# An antibody Fv against the DjlA N-terminal domain protein

The target was a co-chaperone DjlA N-terminal domain-containing protein from Cytophagales, possibly one domain of a longer chain. Its site was a largely helical surface of aromatic, polar and charged side chains.

Target sequence: MVIHNTFADFVMFLYIHMAHADGEYHASEEEAILNKVPKLYPNEGDPKSKLKSAMAEYKKVKPADLKNLIHDTFLHFDHIKFSQKYKVYTDMFDIVHADGKVHEAEERALKELKEIIEMGSEAGKH

Starting Fv: VH: QITLKESGPTLVKPTQTLTLTCTFSGFSFTKPTEGMSWIRQPPGKALEWLALIYADDEKFNNPSLKSRLTVTKDTSKNQVVLTMTNMDPVDTATYYCARIDLSTERSYWGQGTLVTVSS VL: DIQMTQSPSSLSTSVGDRVTITCRASQGVRGFAAWYQQKPGKAPKLLIYEATKLQSGVASRFSGSGSGTDFTFTISSLQPEDVATYFCQQFKTFHHTFGQGTKLEIK

Predicted structure:
Amino acid sequence: MVIHNTFADFVMFLYIHMAHADGEYHASEEEAILNKVPKLYPNEGDPKSKLKSAMAEYKKVKPADLKNLIHDTFLHFDHIKFSQKYKVYTDMFDIVHADGKVHEAEERALKELKEIIEMGSEAGKH
Amino acid sequence: QITLKESGPTLVKPTQTLTLTCTFSGFSFTKPTEGMSWIRQPPGKALEWLALIYADDEKFNNPSLKSRLTVTKDTSKNQVVLTMTNMDPVDTATYYCARIDLSTERSYWGQGTLVTVSS
Amino acid sequence: DIQMTQSPSSLSTSVGDRVTITCRASQGVRGFAAWYQQKPGKAPKLLIYEATKLQSGVASRFSGSGSGTDFTFTISSLQPEDVATYFCQQFKTFHHTFGQGTKLEIK
């Protein structure tokens, strides 16, 4: 199931998801997300309002559906080059490490994301 | 066992185009995390990254040289090719190819080939 | 691009001494850093990956530490065969930039 029209909206969703990985949403993580918004949305004049809207959309998704949604959405954006997916991973890395300390749940979520974006076609083994 | 070997001319004249081939084995260059990089090192100087091509054919050139560089691949021949136009004596260097894998953060380097640019 | 600034540019010390080389990134690169050894006329050899992890077959006297912007490479007890140029590299961006290198010599 894919709910995002643009890859930028999906990346914002991922930022929020990673910040909630341990069940807590800290000011340091919020600030890290806000610092990424100008690059993600170059014409956005109000990063806080954009984050508020994206947060509301994130909360509509059932927690049990998140993993499959993320996986399916990466597959949907099959024209996105690996370099852009890898940048998503390094941005998530920055957000998770915003206060200099990483919780076990956040570390686990980050590794799962890396595995999803690093998956290649098994058919290319010939 | 991953191996890489650079091949091409060892002497070129100013203004000529250099073409170097990296022939690789021990991997198929199909994983999205795999990239092939060209790096040069002038005698006694630092390493300078030139270009990078990933398995999905996305290419990155050093901005200071980007108009002179073309990188292509032919995975059916296990080859990556660097073309560098308008060679100058300052481009005299040992040229390396290297395979990188972002999933392991490891790299494997060829032995390098010295290219001398002189009249 | 992320600039990697290495210090010192050269170092001369004695066998058995502890050697410390630092690398500073212009932006945070956290675990996306590596250290290489290069002997004259040879290709660079990977020693440390992921900032702190020792590559297989590399002697335990070599180590790496740091995260974010500041990275340290250490040889706990310098051996004669360690005479080489050492440099850092970052992998956080696709422009995998190198430090300028540190030439290590024995007095």
């Amino acid at each position: 199931m894919v709910i995002h029209n643009t890859f930028a909206d999906f990346v914002m969703f991922l930022y929020i998801h990673m910040a909630h990985a341990d069940g807590e949403y800290h000011a340091s993580e919020e600030e890290a997300i806000l610092n990424k918004v100008p690059k993600l949305y170059p014409n956005e004049g109000d990063p806080k309002s954009k984050l508020k809207s994206a947060m509301a959309e994130y909360k509509k998704v059932k927690p049990a559906d998140l993993k499959n949604l993320i996986h399916d959405t990466f597959l949907h954006f099959d024209h996105i080059k690996f370099s852009q997916k890898y940048k998503v991973y390094t941005d998530m890395f920055d957000i998770v490490h915003a206060d200099g300390k990483v919780h076990e749940a956040e570390e686990r979520a980050l590794k799962e994301l890396k595995e999803i974006i690093e998956m290649g076609s098994e058919a290319g083994k010939h | 066992q991953i191996t890489l070997k650079e091949s091409g001319p060892t002497l070129v004249k100013p203004t000529q185009t250099l073409t170097l081939t990296c022939t690789f084995s021990g991997f198929s260059f199909t994983k999205p995390t795999e990239g092939m990089s060209w790096i040069r090192q002038p005698p006694g100087k630092a390493l300078e990254w030139l270009a990078l091509i990933y398995a999905d054919d996305e290419k990155f050139n050093n901005p200071s040289l980007k108009s002179r560089l073309t990188v292509t691949k032919d995975t059916s021949k296990n080859q990556v090719v660097l073309t560098m136009t308008n060679m100058d004596p300052v481009d005299t260097a040992t040229y390396y190819c290297a395979r990188i894998d972002l999933s392991t953060e490891r790299s494997y380097w060829g032995q390098g080939t010295l290219v001398t640019v002189s009249s | 691009d992320i600039q990697m600034t290495q210090s010192p540019s050269s170092l001369s010390t004695s066998v058995g001494d502890r050697v410390t080389i630092t690398c500073r990134a212009s932006q945070g690169v956290r675990g996306f850093a590596a250290w290489y050894q290069q002997k004259p006329g040879k290709a660079p050899k990977l020693l440390i990956y992921e900032a702190t992890k020792l590559q297989s077959g590399v002697a335990s006297r070599f180590s790496g530490s740091g995260s974010g912007t500041d990275f340290t490479f250490t040889i706990s007890s310098l051996q004669p065969e360690d005479v080489a140029t050492y440099f850092c590299q970052q992998f956080k961006t696709f422009h995998h930039t190198f430090g300028q290198g540190t030439k290590l010599e024995i007095k």

All structures and changes in binding described here came from computation, not experiment. Binder residues are marked HC (heavy chain) or LC (light chain) and numbered sequentially along each chain. Each design was built on, and compared with, the best so far, called the reference.

## CDR-H2 and CDR-L1

The pair HC D56E and HC F60Q was predicted to be severely damaging. In CDR-H2, HC Asp56 had hydrogen-bonded through its backbone to target Lys81 and also bonded to the backbone of target Phe82, while HC Phe60 lay against target Ser83. The variant could not be placed reliably, and neither mutation could be blamed alone.

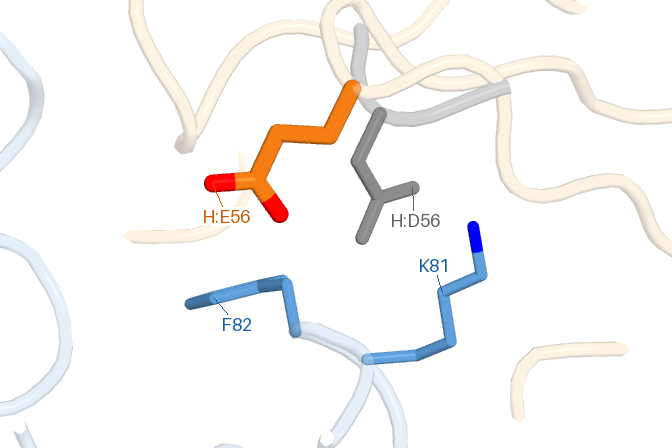
HC D56E overlaid on the earlier pose, with the old side chain gray, the new one orange, and target Lys81 and Phe82 blue. Throughout, dashed lines are the polar contacts of just the one model drawn; only those that persist from model to model count as bonds in the text.

Combining HC E58K with LC R30W came out far behind in the prediction. HC Glu58 had rested on target Lys81 and hydrogen-bonded to Ser83, while LC Arg30, in CDR-L1, met target Phe93 and bonded to His97. No dependable complex emerged. Placing lysine beside lysine may have been unfavorable, but its effect was inseparable from the tryptophan's.

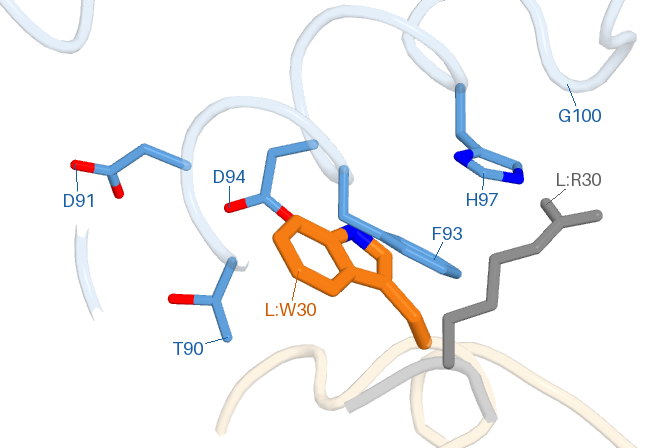
LC R30W overlaid on the earlier pose, near target Phe93, Asp94 and His97.

HC E58W alone was expected to give a much weaker binder. Its binding mode was uncertain, but a bulky indole plausibly made a poor substitute for a carboxylate that could accept a hydrogen bond from target Ser83 and complement the charge of Lys81.

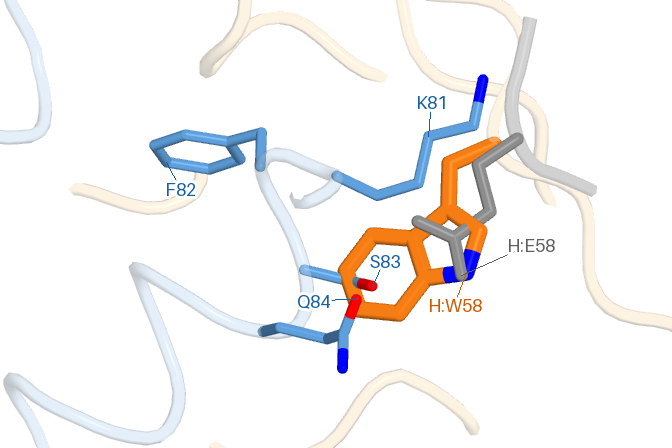
HC E58W overlaid on the earlier pose, beside target Lys81, Phe82, Ser83 and Gln84.

HC F60Y was predicted to be strongly deleterious. It added only a hydroxyl to the ring that touched target Ser83, yet left no trustworthy placement for the Fv. The extra polar group may have lacked room or a partner, though the contacts did not establish this.

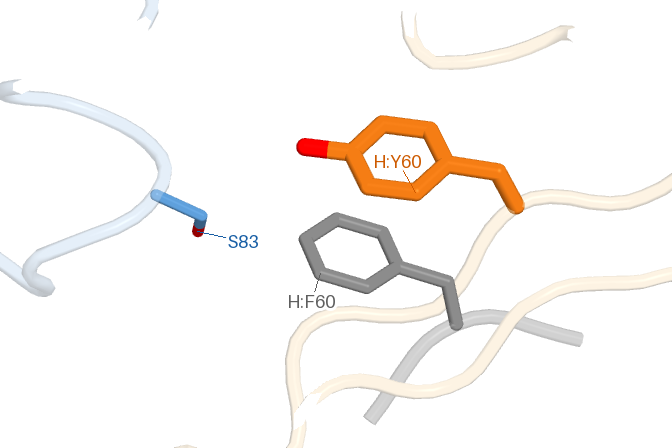
HC F60Y beside target Ser83.

With LC F32H, the design fell far behind in the prediction. LC Phe32 of CDR-L1 had spanned target Tyr89, Thr90 and Phe93. The variant had no reliable pose, and I would infer that a smaller, more polar ring covered this aromatic patch poorly.

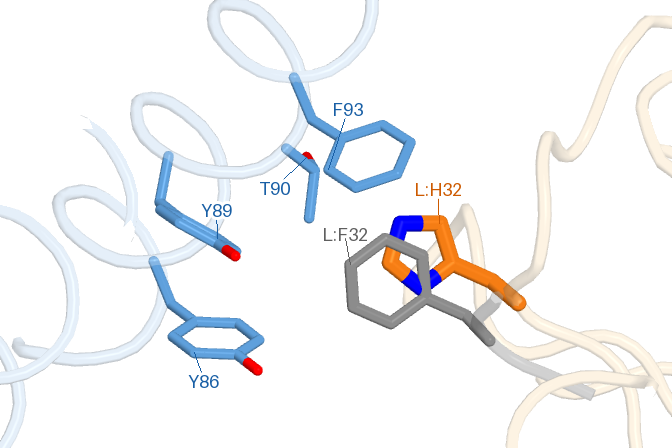
LC F32H with target Tyr86, Tyr89, Thr90 and Phe93.

LC R30H was predicted to be advantageous. Like the arginine, histidine lay against target Phe93 and His97, but it exchanged the hydrogen bond to His97 for bonds to the side chain and backbone of target Asp94. A compact ring that can both pack and donate a hydrogen bond seemed to suit this mixed surface. This design became the reference.

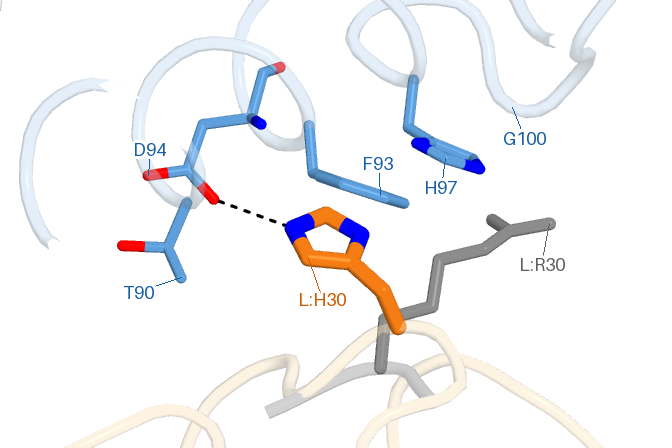
LC R30H with target Thr90, Phe93, Asp94 and His97.

## The heavy chain around target Lys81 and Phe82

HC D56Y was expected to make a weaker binder. The tyrosine reached target Lys125 but gave up the aspartate's hydrogen bonds to target Lys81 and Phe82. A bond from the LC Phe91 backbone to target Tyr86 also disappeared, and the new packing apparently did not repay these losses.

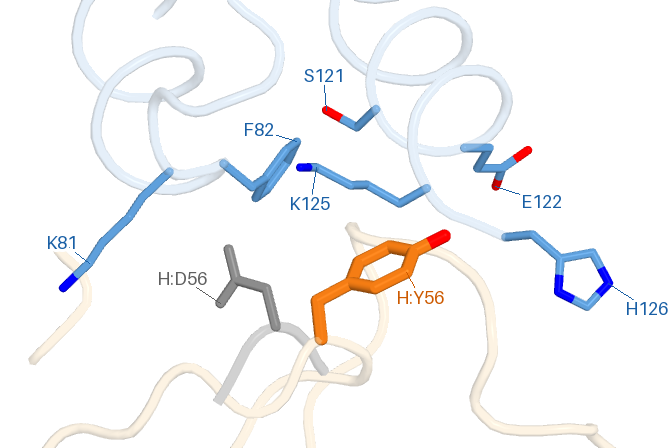
HC D56Y with target Lys81, Phe82 and Lys125.

In CDR-H1, HC P32V was predicted to be neutral. Valine kept the proline's contact with target Phe82 but not with Ser121, and LC His30 lost its bond to the target Asp94 backbone. Either small nonpolar residue seemed adequate against the ring. The reference kept proline.

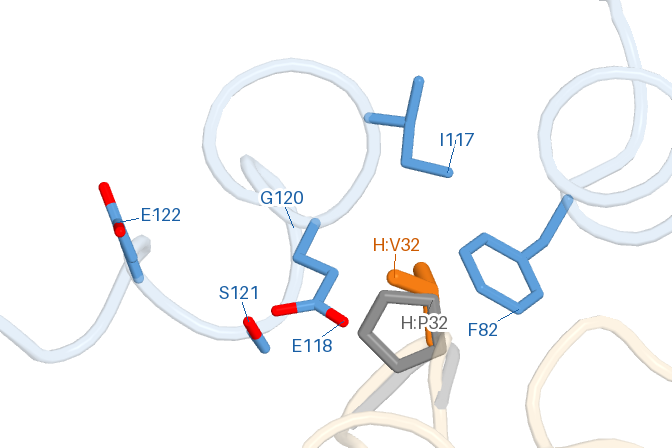
HC P32V near target Phe82, Glu118 and Ser121.

HC E58L came out far behind in the prediction, with no convincing docking arrangement. Leucine is close to glutamate in size but can neither hydrogen-bond to target Ser83 nor complement Lys81. Taken with the tryptophan result, this suggested that losing the acid mattered beyond any added bulk.

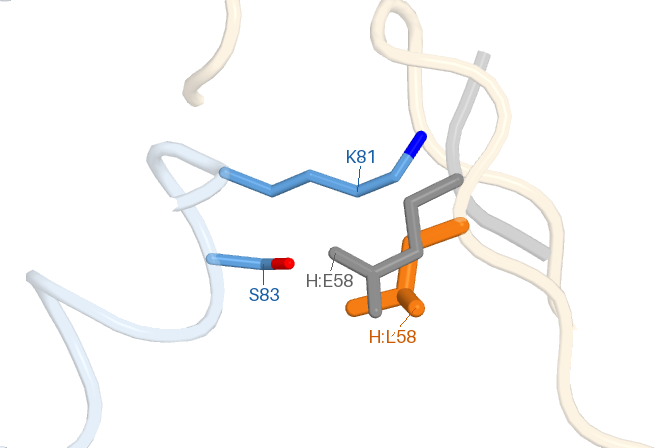
HC E58L beside target Lys81 and Ser83.

## The light chain along the aromatic helix

LC F32Y was predicted to be highly damaging. The ring now met target Tyr86 and Tyr89, leaving Thr90 and Phe93. LC His30 lost its contact with target His97 and its bond to the Asp94 backbone, and the HC Ser103 backbone lost its bond to target Lys114. Accommodating the hydroxyl may have shifted both chains.

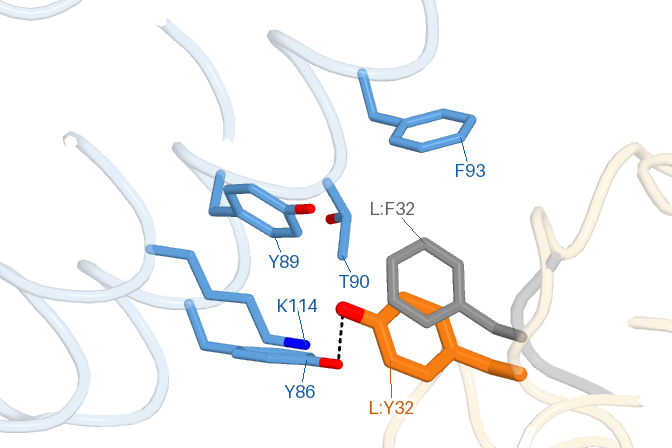
LC F32Y with target Tyr86, Tyr89, Thr90, Phe93 and Lys114.

In CDR-L3, LC F94S came out ahead in the prediction. Phenylalanine had leaned on target Ser83 and Tyr86, whereas serine only grazed Ser83. Meanwhile HC Tyr54 gained contact with target Ser83, and HC Asp56 with target Lys81, so removing the ring perhaps let CDR-H2 settle closer. The mutation joined LC R30H in the reference.

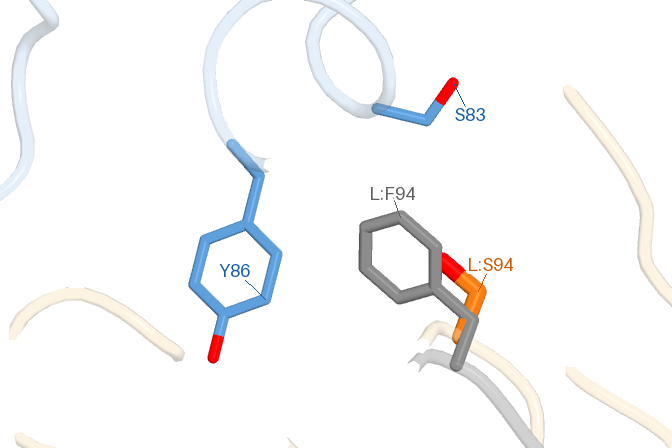
LC F94S beside target Ser83 and Tyr86.

A design carrying HC D56E and LC F32M was expected to be a weaker binder. HC Glu56 still touched target Lys81 and bonded to the Phe82 backbone, but lost its own backbone bond to Lys81. LC Met32 retained target Tyr89, Thr90 and Phe93 but missed Tyr86, which phenylalanine reached in this reference. HC Pro32 gained target Ser121, while LC His30 lost its bond to the target Asp94 backbone. Either mutation could have carried the cost.

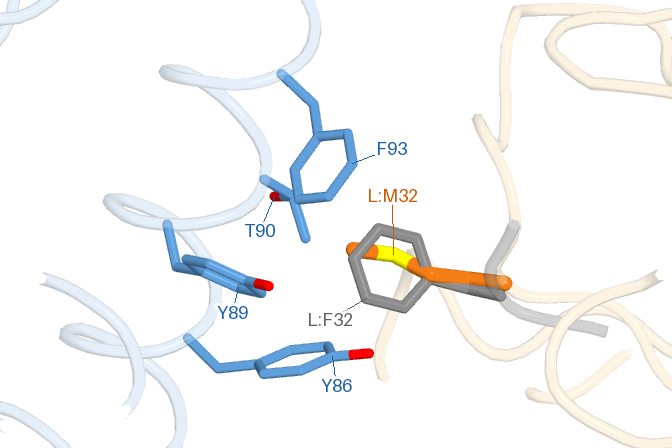
LC F32M with target Tyr86, Tyr89, Thr90 and Phe93.

LC F32N was predicted to be severely deleterious. No reliable complex was obtained, and a short polar amide presumably could not replace the broad nonpolar face presented to target Tyr86, Tyr89, Thr90 and Phe93.

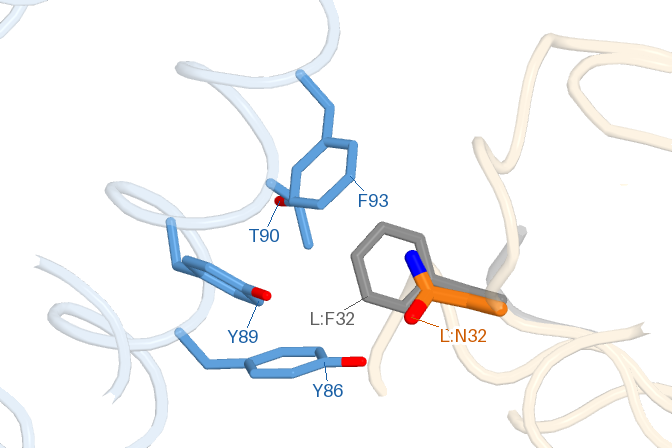
LC F32N overlaid on the earlier pose, with target Tyr86, Tyr89, Thr90 and Phe93.

LC F32I came out behind in the prediction. Isoleucine merely brushed target Tyr86 and Thr90. LC His30 lost target His97 and its bond to the Asp94 backbone, and LC Phe91 lost its bond to target Tyr86. Hydrophobicity alone seemed insufficient without the reach and flat shape of a phenyl ring.

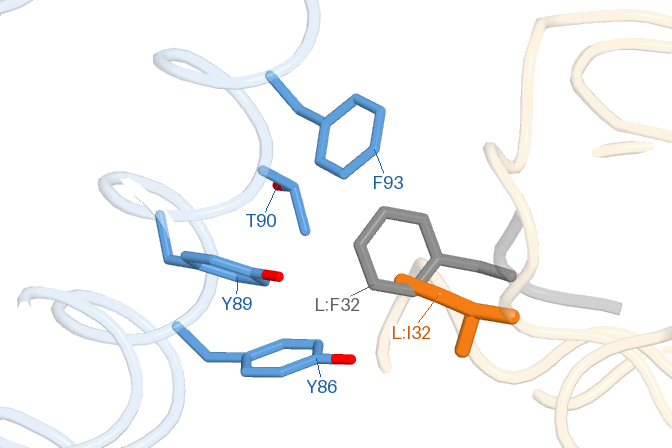
LC F32I with target Tyr86, Tyr89, Thr90 and Phe93.

## Contacts around target Ser83 and Asp94

Together, HC E58D and HC E105L were predicted to be beneficial. The shorter HC Asp58 preserved the contact with target Lys81 and the bond to Ser83. In CDR-H3, HC Leu105 lightly touched target Tyr86, where glutamate had made no steady contact. Elsewhere, HC Asp56 stopped packing against target Lys81, HC Leu102 left target Phe82, and LC His30 lost its bond to the target Asp94 backbone. The contacts therefore did not explain the gain, and neither mutation was tested alone. Both entered the reference.

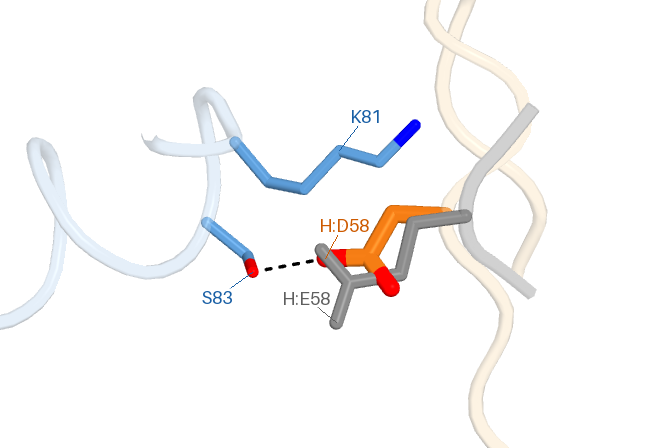
HC E58D beside target Lys81 and Ser83.

HC Y54F was predicted to be tolerated, about level with the reference. Either ring lay against target Phe82 and Ser83, and HC Leu102 regained target Phe82. The hydroxyl appeared dispensable, but the mutation was not carried forward.

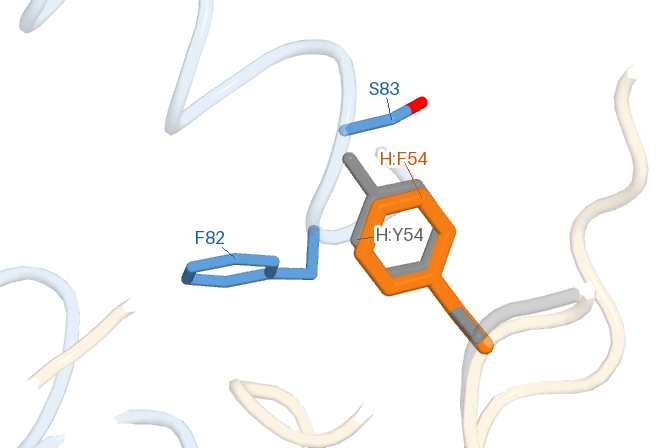
HC Y54F beside target Phe82 and Ser83.

In CDR-L3, LC K92H was expected to yield a weaker binder. Histidine kept the contact with target Thr90 but replaced the salt bridge to Asp94 with a hydrogen bond. Although HC Leu102 regained target Phe82, a mostly uncharged imidazole was probably a poorer partner for the aspartate than lysine.

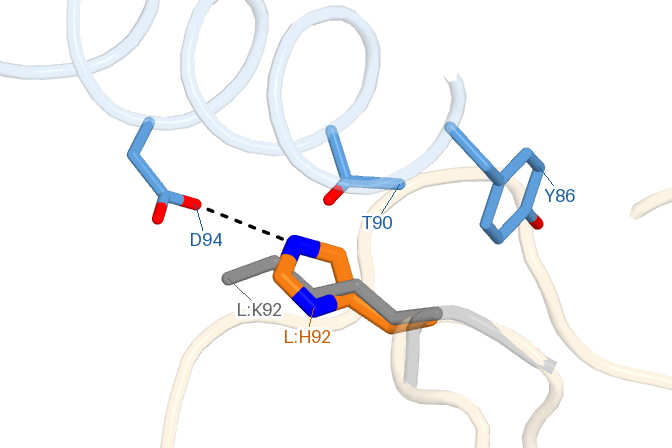
LC K92H with target Tyr86, Thr90 and Asp94.

## The whole interface

The best design carried HC E58D, HC E105L, LC R30H and LC F94S. It came out far ahead of the start in the prediction, with a confidently modelled interface.

Its sequence: VH: QITLKESGPTLVKPTQTLTLTCTFSGFSFTKPTEGMSWIRQPPGKALEWLALIYADDDKFNNPSLKSRLTVTKDTSKNQVVLTMTNMDPVDTATYYCARIDLSTLRSYWGQGTLVTVSS VL: DIQMTQSPSSLSTSVGDRVTITCRASQGVHGFAAWYQQKPGKAPKLLIYEATKLQSGVASRFSGSGSGTDFTFTISSLQPEDVATYFCQQFKTSHHTFGQGTKLEIK

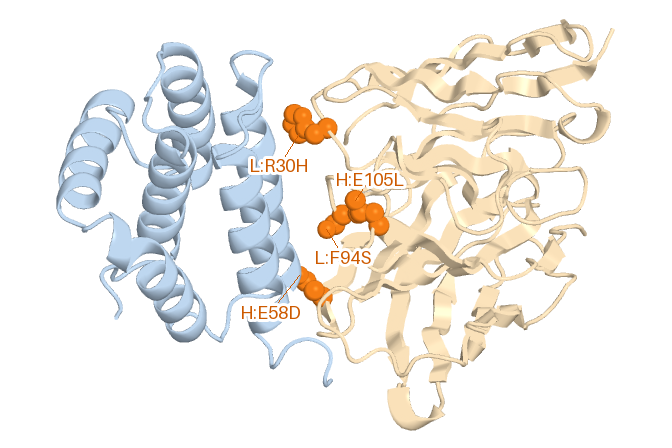
The final complex, with the target pale blue, the binder pale orange, and side chains differing from the start as orange spheres.

On the light chain, the predictions favored LC Phe32 across target Tyr86, Tyr89, Thr90 and Phe93, where every replacement tried fell behind. Around target Asp94 they preferred a compact hydrogen-bonding ring, LC His30, and a positive charge, LC Lys92. At LC position 94, a small serine fared better than phenylalanine despite making less contact.

On the heavy chain, they favored acids at positions 56 and 58 facing target Lys81 to Ser83, supported by HC Phe60 and either tyrosine or phenylalanine at HC position 54. Proline or valine served at HC position 32, while HC Asp58 and Leu105 were favored only as a tested pair. HC Thr33 and Leu102 supplied further packing, and HC Ser103 and LC Phe91 supplied backbone hydrogen bonds, though none of these was varied.

The predictions argued against adding a hydroxyl to HC Phe60 or LC Phe32, putting polar or aliphatic residues at LC position 32, replacing the CDR-H2 acids with hydrophobic or aromatic side chains, and giving up the salt bridge to target Asp94.